Antibody mutations against a cold-shock protein

The target is a cold-shock protein: MATGTVKWFNTTKGYGFIQPDGGGKDVFVHASAVERAGMGPLQEGQRIQFEEARDQRTGKTAASDLQAV

The starting antibody Fv, with its heavy (H:) and light (L:) chains each numbered sequentially, is: VH: QVQLQESGPGLVKPSQTLSLTCSFSGFSLSPSDSSVGWIRQPSGKGLEWLAHIYKKNKKVYNPSLKSRLTISKDTSKNQVSLKITSVTAADTAVYFCAHSGLDIFVMEYWGQGTLVTVSS VL: DIQMTQSTSSLSASVGDRVTITCRASQSVKEGLNWYQQKPGKAVKLLIYYVDNLQSGVPSRFSGSGSGTDYTLTISSLQQEDFATYFCQQSLNDVDTFGQGTKLEIK

A model of the two together, with the target as the first chain:
């Protein structure tokens, strides 16, 4: 479980990016993960906890298991 | 494997409505978080995005063309359509449809395009 | 609207050259910057998504970099099949916008 800050989130397209604490590559987050967590739309600057999960179909990594901080 | 195929009239007269259809295989519109977009390219020119349709029928249009564009989907036929009203010679282009994947929203798969000519 | 500018409309280069194609946004597009390749008679191909992620099946000689308003596509050792037109595209906001394209031609 990592912690980071929402860098931006586009509510119309339904995706954005989380900047992890400690540095490293920004992590893609899809609106479906936000909906599964029962959260409202993410906002720039929002603190969030997440896991990184690999999509087996595409091989691409995204944030999952989102939790409020 | 995702495949997209554009279908259009080839030739359209000025002031008429241009209708385009994108048919899909290897992917279903019904259960998907993905999007389908339309892009055009006039001869010798760049790519111009026209519209996207997302899940829950959420539609987004190029603001400079919005009043003339209508995008829709027919999940029973696995098709997305685009209409452009009041066409002029400026609408002559190759028209592409493209699909954005489930977990990223980039135009990952494109059709080969269909030429539409607007001529008297 | 966010304007995407590829200041170079065409480049001439030889096989084996290192080639850099630039793209400038009128305002920050953050991670929302993608690159596409178009060859005549072929479907447009996604190369790089979200600045620096290589699409599956794209050769490792392609790479992307940049942040804010300035982005680059680099081909480390140009191959015969790389002669094409390259477009940047922003997907940060609701309106997708393409650069005008950079045609890479054989010298």
């Amino acid at each position: 479980m990592a912690t980071g800050t929402v860098k931006w989130f586009n509510t119309t397209k339904g995706y954005g990016f989380i900047q992890p604490d400690g540095g490293g590559k920004d992590v893609f987050v899809h609106a479906s993960a936000v909906e599964r967590a029962g959260m409202g739309p993410l906002q720039e600057g929002q603190r969030i906890q997440f896991e990184e999960a690999r999509d087996q179909r595409t091989g691409k990594t995204a944030a999952s298991d989102l939790q409020a901080v | 494997q995702v495949q997209l195929q554009e279908s259009g009239p080839g030739l359209v007269k000025p002031s008429q409505t241009l209708s385009l259809t994108c048919s899909f295989s290897g992917f279903s519109l019904s259960p998907s978080d993905s999007s389908v977009g339309w892009i055009r390219q006039p001869s010798g020119k760049g790519l111009e995005w026209l519209a996207h349709i997302y899940k829950k029928n959420k539609k987004v249009y190029n603001p400079s063309l919005k009043s003339r564009l209508t995008i829709s989907k027919d999940t029973s036929k696995n098709q997305v359509s685009l209409k452009i009203t009041s066409v002029t010679a400026a609408d002559t282009a190759v028209y592409f449809c493209a699909h954005s994947g489930l977990d990223i929203f980039v135009m990952e798969y494109w059709g080969q395009g269909t030429l539409v000519t607007v001529s008297s | 609207d966010i304007q995407m500018t590829q200041s170079t409309s065409s480049l001439s280069a030889s096989v084996g050259d290192r080639v850099t194609i630039t793209c400038r946004a009128s305002q920050s597009v953050k991670e929302g910057l993608n690159w596409y390749q178009q060859k005549p008679g072929k479907a447009v191909k996604l190369l790089i998504y979200y600045v620096d992620n290589l699409q599956s099946g794209v050769p490792s000689r392609f790479s992307g970099s940049g942040s804010g308003t300035d982005y680059t596509l680099t081909i480390s050792s140009l191959q015969q099949e790389d002669f094409a037109t390259y477009f940047c595209q922003q997907s940060l906001n609701d309106v997708d916008t393409f650069g005008q394209g950079t045609k890479l031609e054989i010298k």

All structures and binding changes described here are computed predictions, not laboratory measurements.

The first mutant changes L:Gly32, which only grazes target Trp8, to Phe. As a result, predicted affinity decreases, and the starting antibody remains the working design. The model cannot place this mutant reliably on the target, so there are no contacts to interpret, though the ring may be too large for the space.

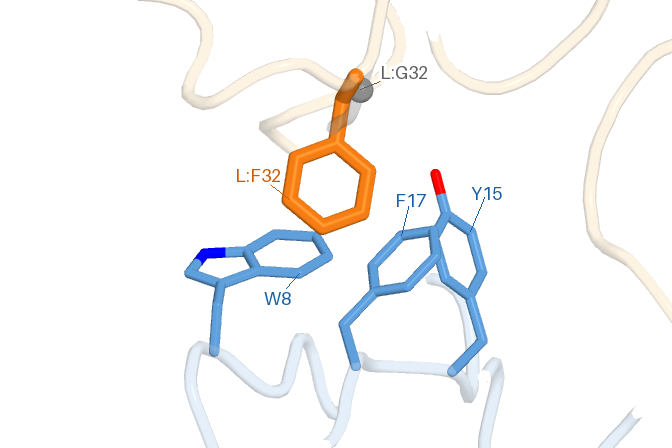
L:Gly32 to Phe near target Trp8, Tyr15 and Phe17, with the old side chain in gray, the new one in orange and target residues in blue. Dashes in these pictures mark polar contacts in a single prediction; the text counts only contacts that most of the models share.

L:Asn93, which makes backbone hydrogen bonds to target Asn10 and Lys13, is changed to Gly. Incorporating this mutation is not expected to alter affinity, and Asn stays. Gly keeps only the bond to Lys13. Elsewhere, H:Leu102 leaves target Arg57 and L:Lys30 loses its salt bridge to target Glu44, suggesting that these contacts contribute little.

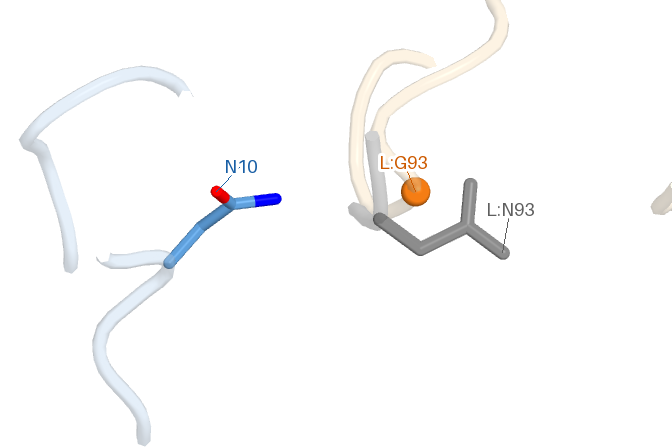
L:Asn93 to Gly beside target Asn10.

L:Leu92 to Trp replaces a residue that rests on target Trp8 and makes a backbone hydrogen bond to target Asn10. The mutant's modelled binding parallels that of the working design, and it is set aside. Trp preserves both interactions, so the site seems to have room for a large ring without rewarding size alone.

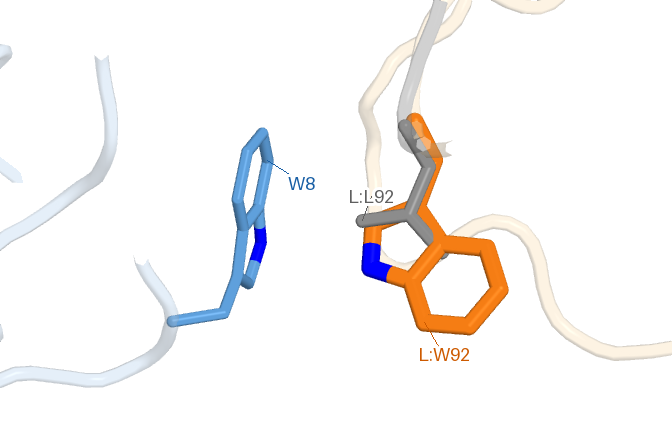
L:Leu92 to Trp beside target Trp8.

L:Asn93 to Thr revisits the position bonded to target Asn10 and Lys13. Against the target, this form is predicted to perform on a par with the working design, which is retained. Like Gly, Thr keeps the backbone bond to Lys13 and loses the one to Asn10. The side chain here appears to matter little.

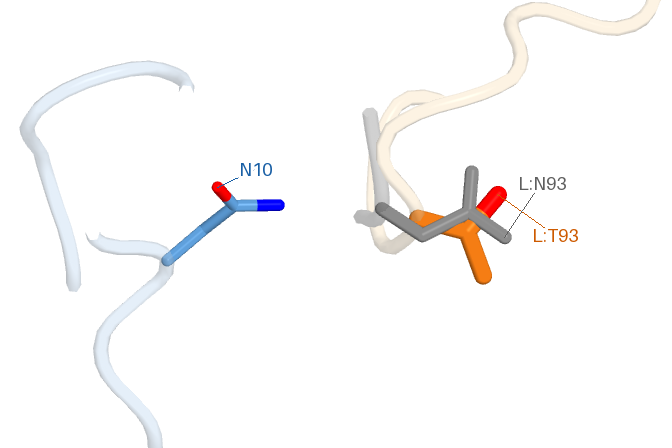
L:Asn93 to Thr beside target Asn10.

L:Gly32 to Ala adds a methyl group where the binder scarcely reaches target Trp8. Interaction with the target is predicted to be favoured, and this mutant becomes the working design. Ala packs against Trp8, L:Lys30 gains a backbone hydrogen bond to the same residue, and H:Asp103 bonds to target Thr58, although packing on target Phe28 and Arg57 is lost. A methyl probably fills a gap too small for Phe.

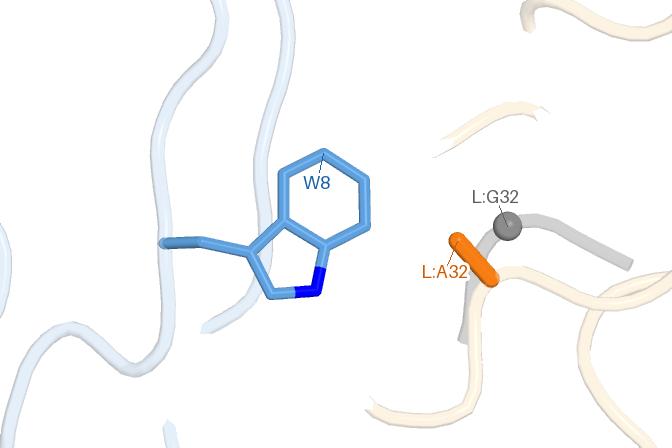
L:Gly32 to Ala beside target Trp8.

The next mutant combines L:Asn53 to Asp with L:Leu92 to Tyr. The Asn hydrogen-bonds to target Lys25, while the Leu contacts target Trp8 and Asn10. This mutant is expected to bind more strongly than the working design, and both mutations are carried forward. Asp forms a salt bridge with Lys25, and Tyr keeps the contacts of Leu. H:Asp33 also gains a hydrogen bond to target Ser32, and H:Phe105 reaches target Phe17. The new charge pair is a plausible cause, but neither mutation is tested alone.

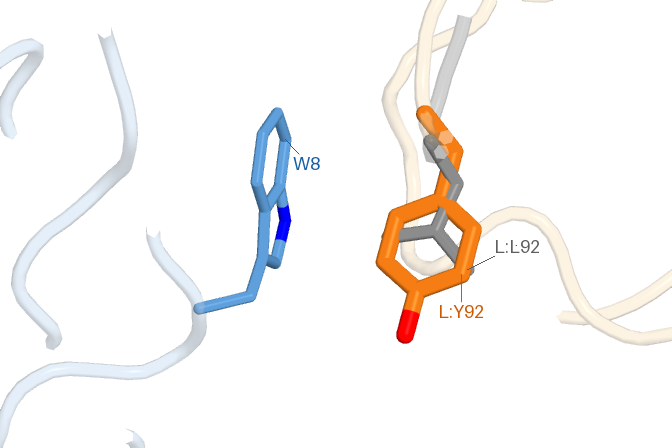
L:Leu92 to Tyr beside target Trp8.

H:Asp33 to Ser is paired with H:Tyr54 to Ala. The Asp touches target His30 and bonds to Ser32, and the Tyr lies against target Lys13. As a result of these mutations, computed affinity decreases, and neither is kept. Ser makes no lasting contact, Ala only brushes target Thr12, and H:Phe105 leaves target Phe17. The smaller side chains probably give up useful contact, though their shares cannot be separated.

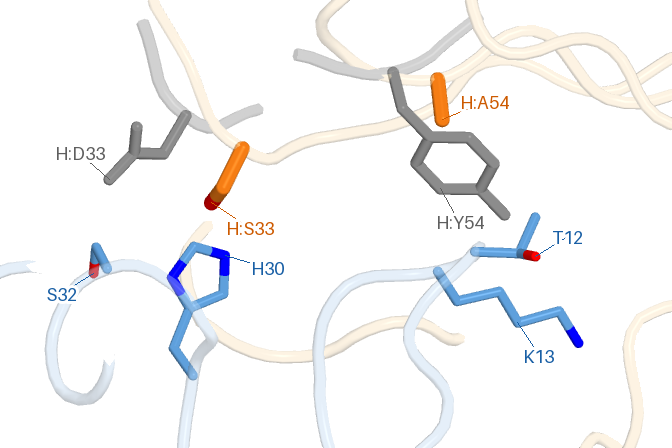
H:Asp33 to Ser and H:Tyr54 to Ala near target Thr12, Lys13, His30 and Ser32.

H:Ile104, now resting against target His30, is changed to Trp. Incorporating Trp is predicted to boost affinity, and it joins the working design. The indole packs against target Phe28 and Lys60, while H:Asp103 packs against and hydrogen-bonds to His30. The broad ring likely suits both the aromatic Phe and the hydrocarbon stem of Lys. This apparently outweighs the loss of the H:Asp33 contacts with target His30 and Ser32 and of the salt bridge from H:Lys55 to target Glu35.

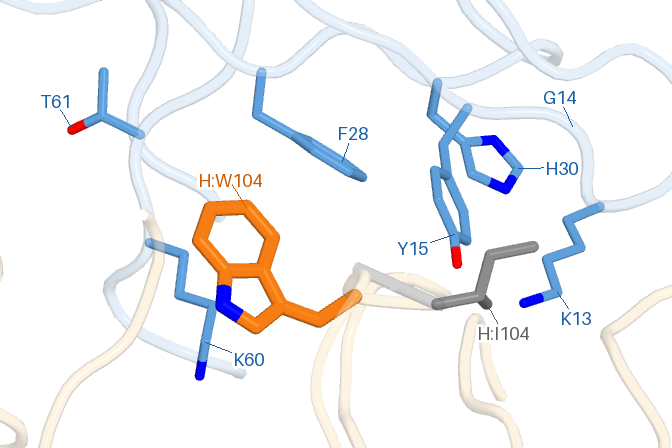
H:Ile104 to Trp among target residues including Tyr15, Phe28, His30 and Lys60.

H:Phe105 to Leu alters the residue lying across target Tyr15, Phe17 and Phe28. In predicted binding, the mutant underperforms the working design, so Phe stays. Leu finds no stable contact with the target. Hydrophobicity alone seems insufficient for this aromatic patch, which probably needs the reach and flat face of a ring.

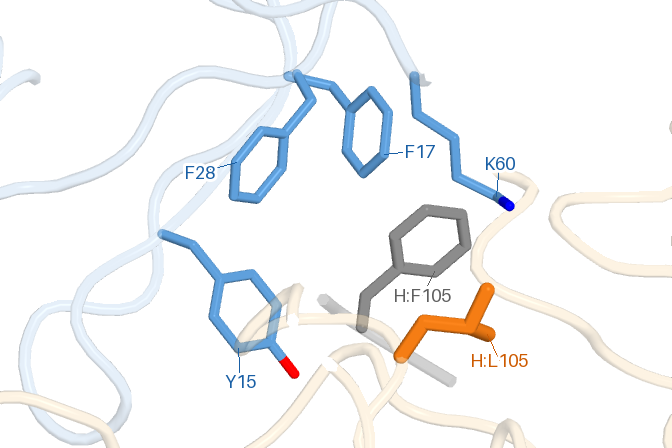
H:Phe105 to Leu near target Tyr15, Phe17, Phe28 and Lys60.

H:Leu102 to Gly comes with H:Glu108 to Gln. The Leu packs against target Asp55 and Lys60, and the Glu forms a salt bridge with that same lysine. Against the target, this form is modelled to perform worse than the working design and is dropped. Gly holds no steady contact, Gln only skims target Thr58 and Lys60, and H:Asp103 loses its bond to target His30. Lost packing, lost charge pairing or both could be responsible.

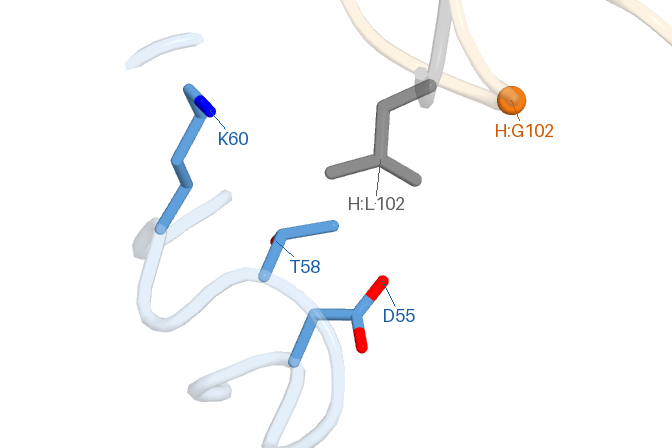
H:Leu102 to Gly near target Asp55, Thr58 and Lys60.

L:Glu31 to Trp and L:Asp53 to Trp together replace the salt-bridge partners of target Lys7 and Lys25, respectively. Interaction with the target is predicted to be strongly disfavoured, and both acids stay. The binder shifts on the target, with L:Trp31 lying against Lys7 and bonding to target Asp26, and L:Trp53 meeting target Lys25, Phe28 and Lys60. The added packing seems a poor substitute for the charge pairs, and the bulk may cause the shift.

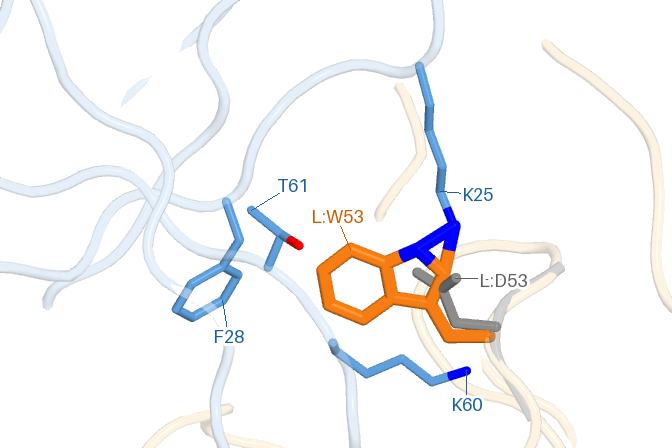
L:Asp53 to Trp near target Lys25, Phe28, Lys60 and Thr61, with the old binder laid onto the new pose.

L:Asp53 to Tyr changes only the partner of target Lys25. This mutant is expected to show much weaker binding than the working design and is not kept. Tyr lies against Lys25 and bonds to the backbone of target Asp26, but the salt bridge is gone. As in the preceding mutant, H:Asp103 no longer packs against target His30, nor H:Phe105 against target Phe17. A small acid probably suits this position by pairing with the lysine without disturbing other contacts.

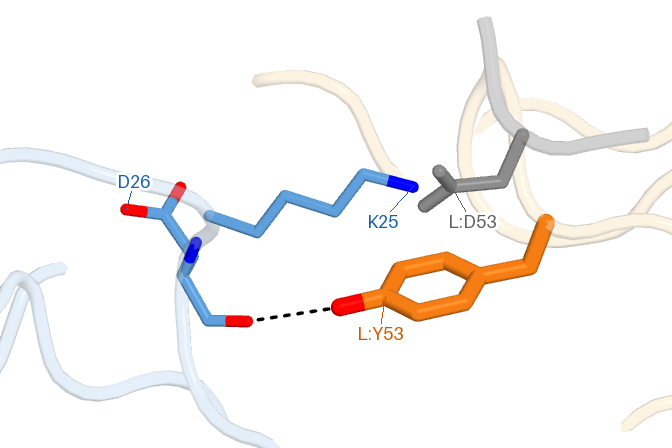
L:Asp53 to Tyr beside target Lys25 and Asp26.

H:Tyr54, which leans on target Lys13, is changed to Glu. With this mutation, predicted affinity holds, and the working design is unchanged. Glu makes only glancing contact with target Lys13 and His30, with no salt bridge, while H:Glu108, L:Tyr49 and L:Gln55 gain contacts with target Lys60. Either the ring contributes little or these gains offset its loss.

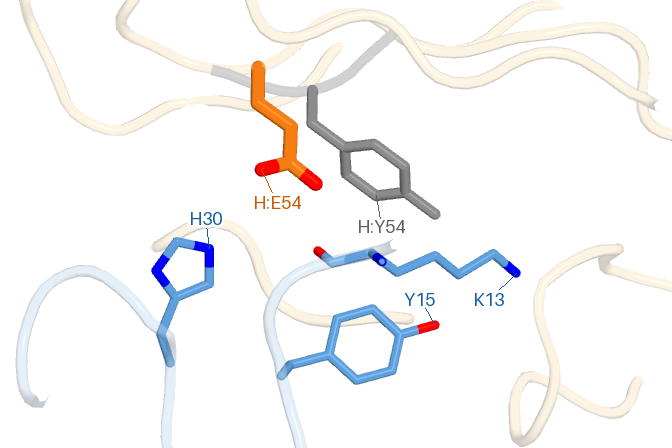
H:Tyr54 to Glu near target Lys13, Tyr15 and His30.

H:Trp104 to Ile is combined with L:Ala32 to Gly. The Trp sits against target Phe28 and Lys60, and the Ala against target Trp8. The mutant's computed binding falls far below that of the working design, so Trp and Ala remain. Ile hardly reaches Phe28, and Gly hardly reaches Trp8. This agrees with the earlier single mutants and suggests that filling both spaces matters.

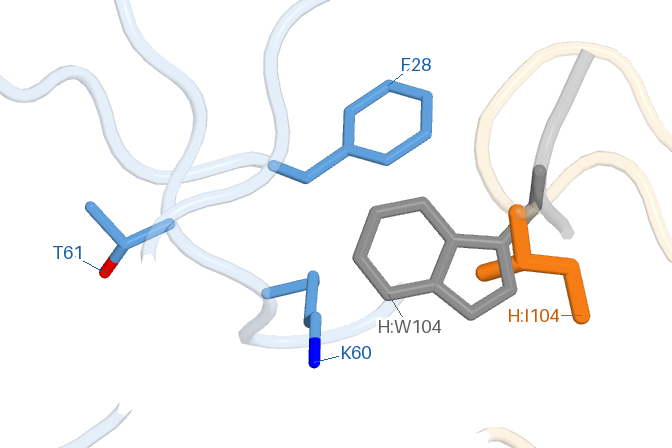
H:Trp104 to Ile near target Phe28, Lys60 and Thr61.

H:Leu102 to Gly is now paired with H:Phe105 to Gly. The Leu contacts target Asp55 and Lys60, and the Phe covers target Tyr15, Phe17 and Phe28. This form is predicted to perform worse against the target than the working design and is set aside. H:Gly102 only brushes target Phe28 and His30, and H:Gly105 only brushes Tyr15. Lost hydrophobic packing is the likely cause, although the role of H:Leu102 is not isolated.

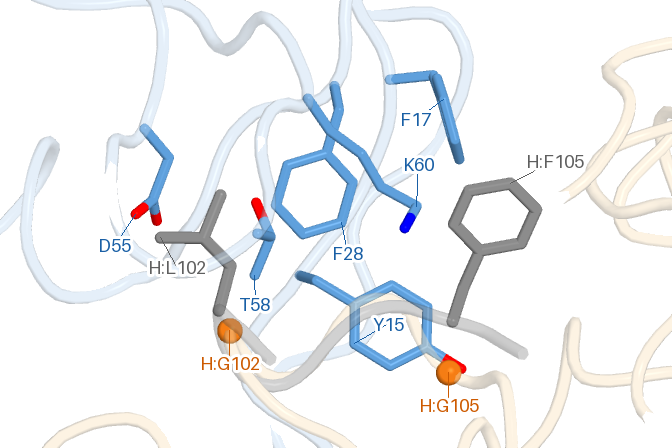
H:Leu102 to Gly and H:Phe105 to Gly near target Tyr15, Phe17, Phe28, Asp55, Thr58 and Lys60.

H:Phe105 to Leu is joined by L:Ser91 to Asp. The Phe covers the same aromatic patch, while the Ser lightly touches target Trp8, Lys13 and Tyr15. In this mutant, interaction with the target is expected to be strongly disfavoured, and neither mutation is adopted. Leu barely meets Tyr15, whereas Asp hydrogen-bonds to it and engages Lys13 through packing, a backbone bond and a salt bridge. Meanwhile, H:Asp103 loses target His30 and L:Asn93 loses its bond to target Asn10. Since the predicted drop is larger than with Leu alone, Asp probably adds a cost despite its contacts, perhaps by burying charge near a lysine already paired with L:Asp96.

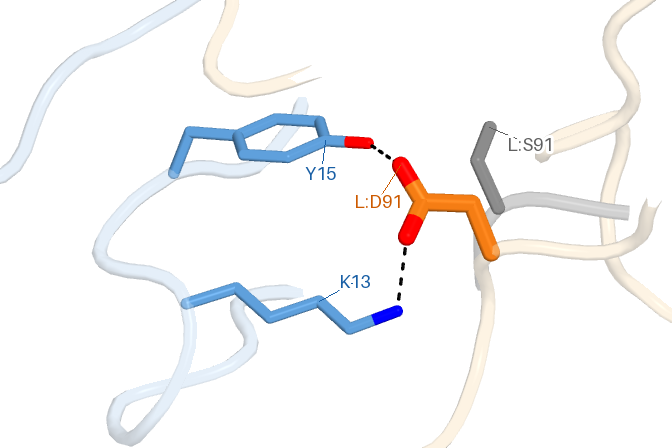
L:Ser91 to Asp beside target Lys13 and Tyr15.

The best design overall carries L:Gly32 to Ala, L:Asn53 to Asp, L:Leu92 to Tyr and H:Ile104 to Trp. It is predicted to bind far better than the starting antibody, and its interface is modelled with confidence.

Its sequence is: VH: QVQLQESGPGLVKPSQTLSLTCSFSGFSLSPSDSSVGWIRQPSGKGLEWLAHIYKKNKKVYNPSLKSRLTISKDTSKNQVSLKITSVTAADTAVYFCAHSGLDWFVMEYWGQGTLVTVSS VL: DIQMTQSTSSLSASVGDRVTITCRASQSVKEALNWYQQKPGKAVKLLIYYVDDLQSGVPSRFSGSGSGTDYTLTISSLQQEDFATYFCQQSYNDVDTFGQGTKLEIK

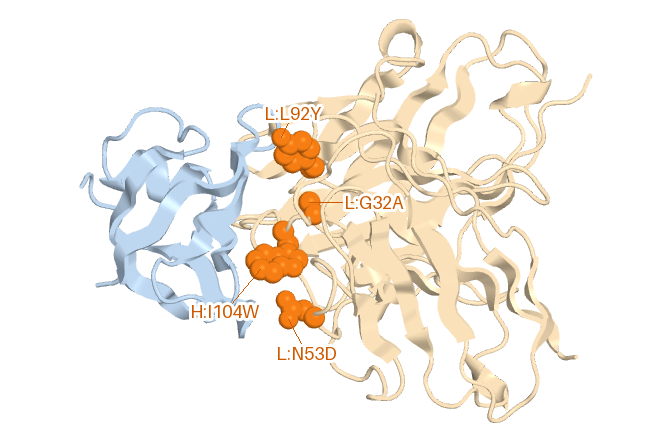
The final complex, with the target in pale blue, the binder in pale orange and the side chains that differ from the start as orange spheres.

The predictions favour a binder that covers the target's aromatic residues with side chains of matching size. That means Trp at H:104 against target Phe28 and Lys60, Phe at H:105 across target Tyr15, Phe17 and Phe28, and a small Ala at L:32 against target Trp8. On that same tryptophan, L:92 accommodates Leu, Trp or Tyr.

They also favour acids facing the target's lysines, most clearly Asp at L:53 opposite Lys25. The pairs of L:Glu31 with target Lys7 and H:Glu108 with target Lys60 look worth keeping, as does the packing of H:Leu102, though the evidence for these comes only from combined mutations. L:93 tolerates Gly or Thr, and H:54 tolerates Glu. The predictions argue against bulky rings at L:32 or L:53, smaller side chains at H:104 or H:105, and probably an added acid at L:91.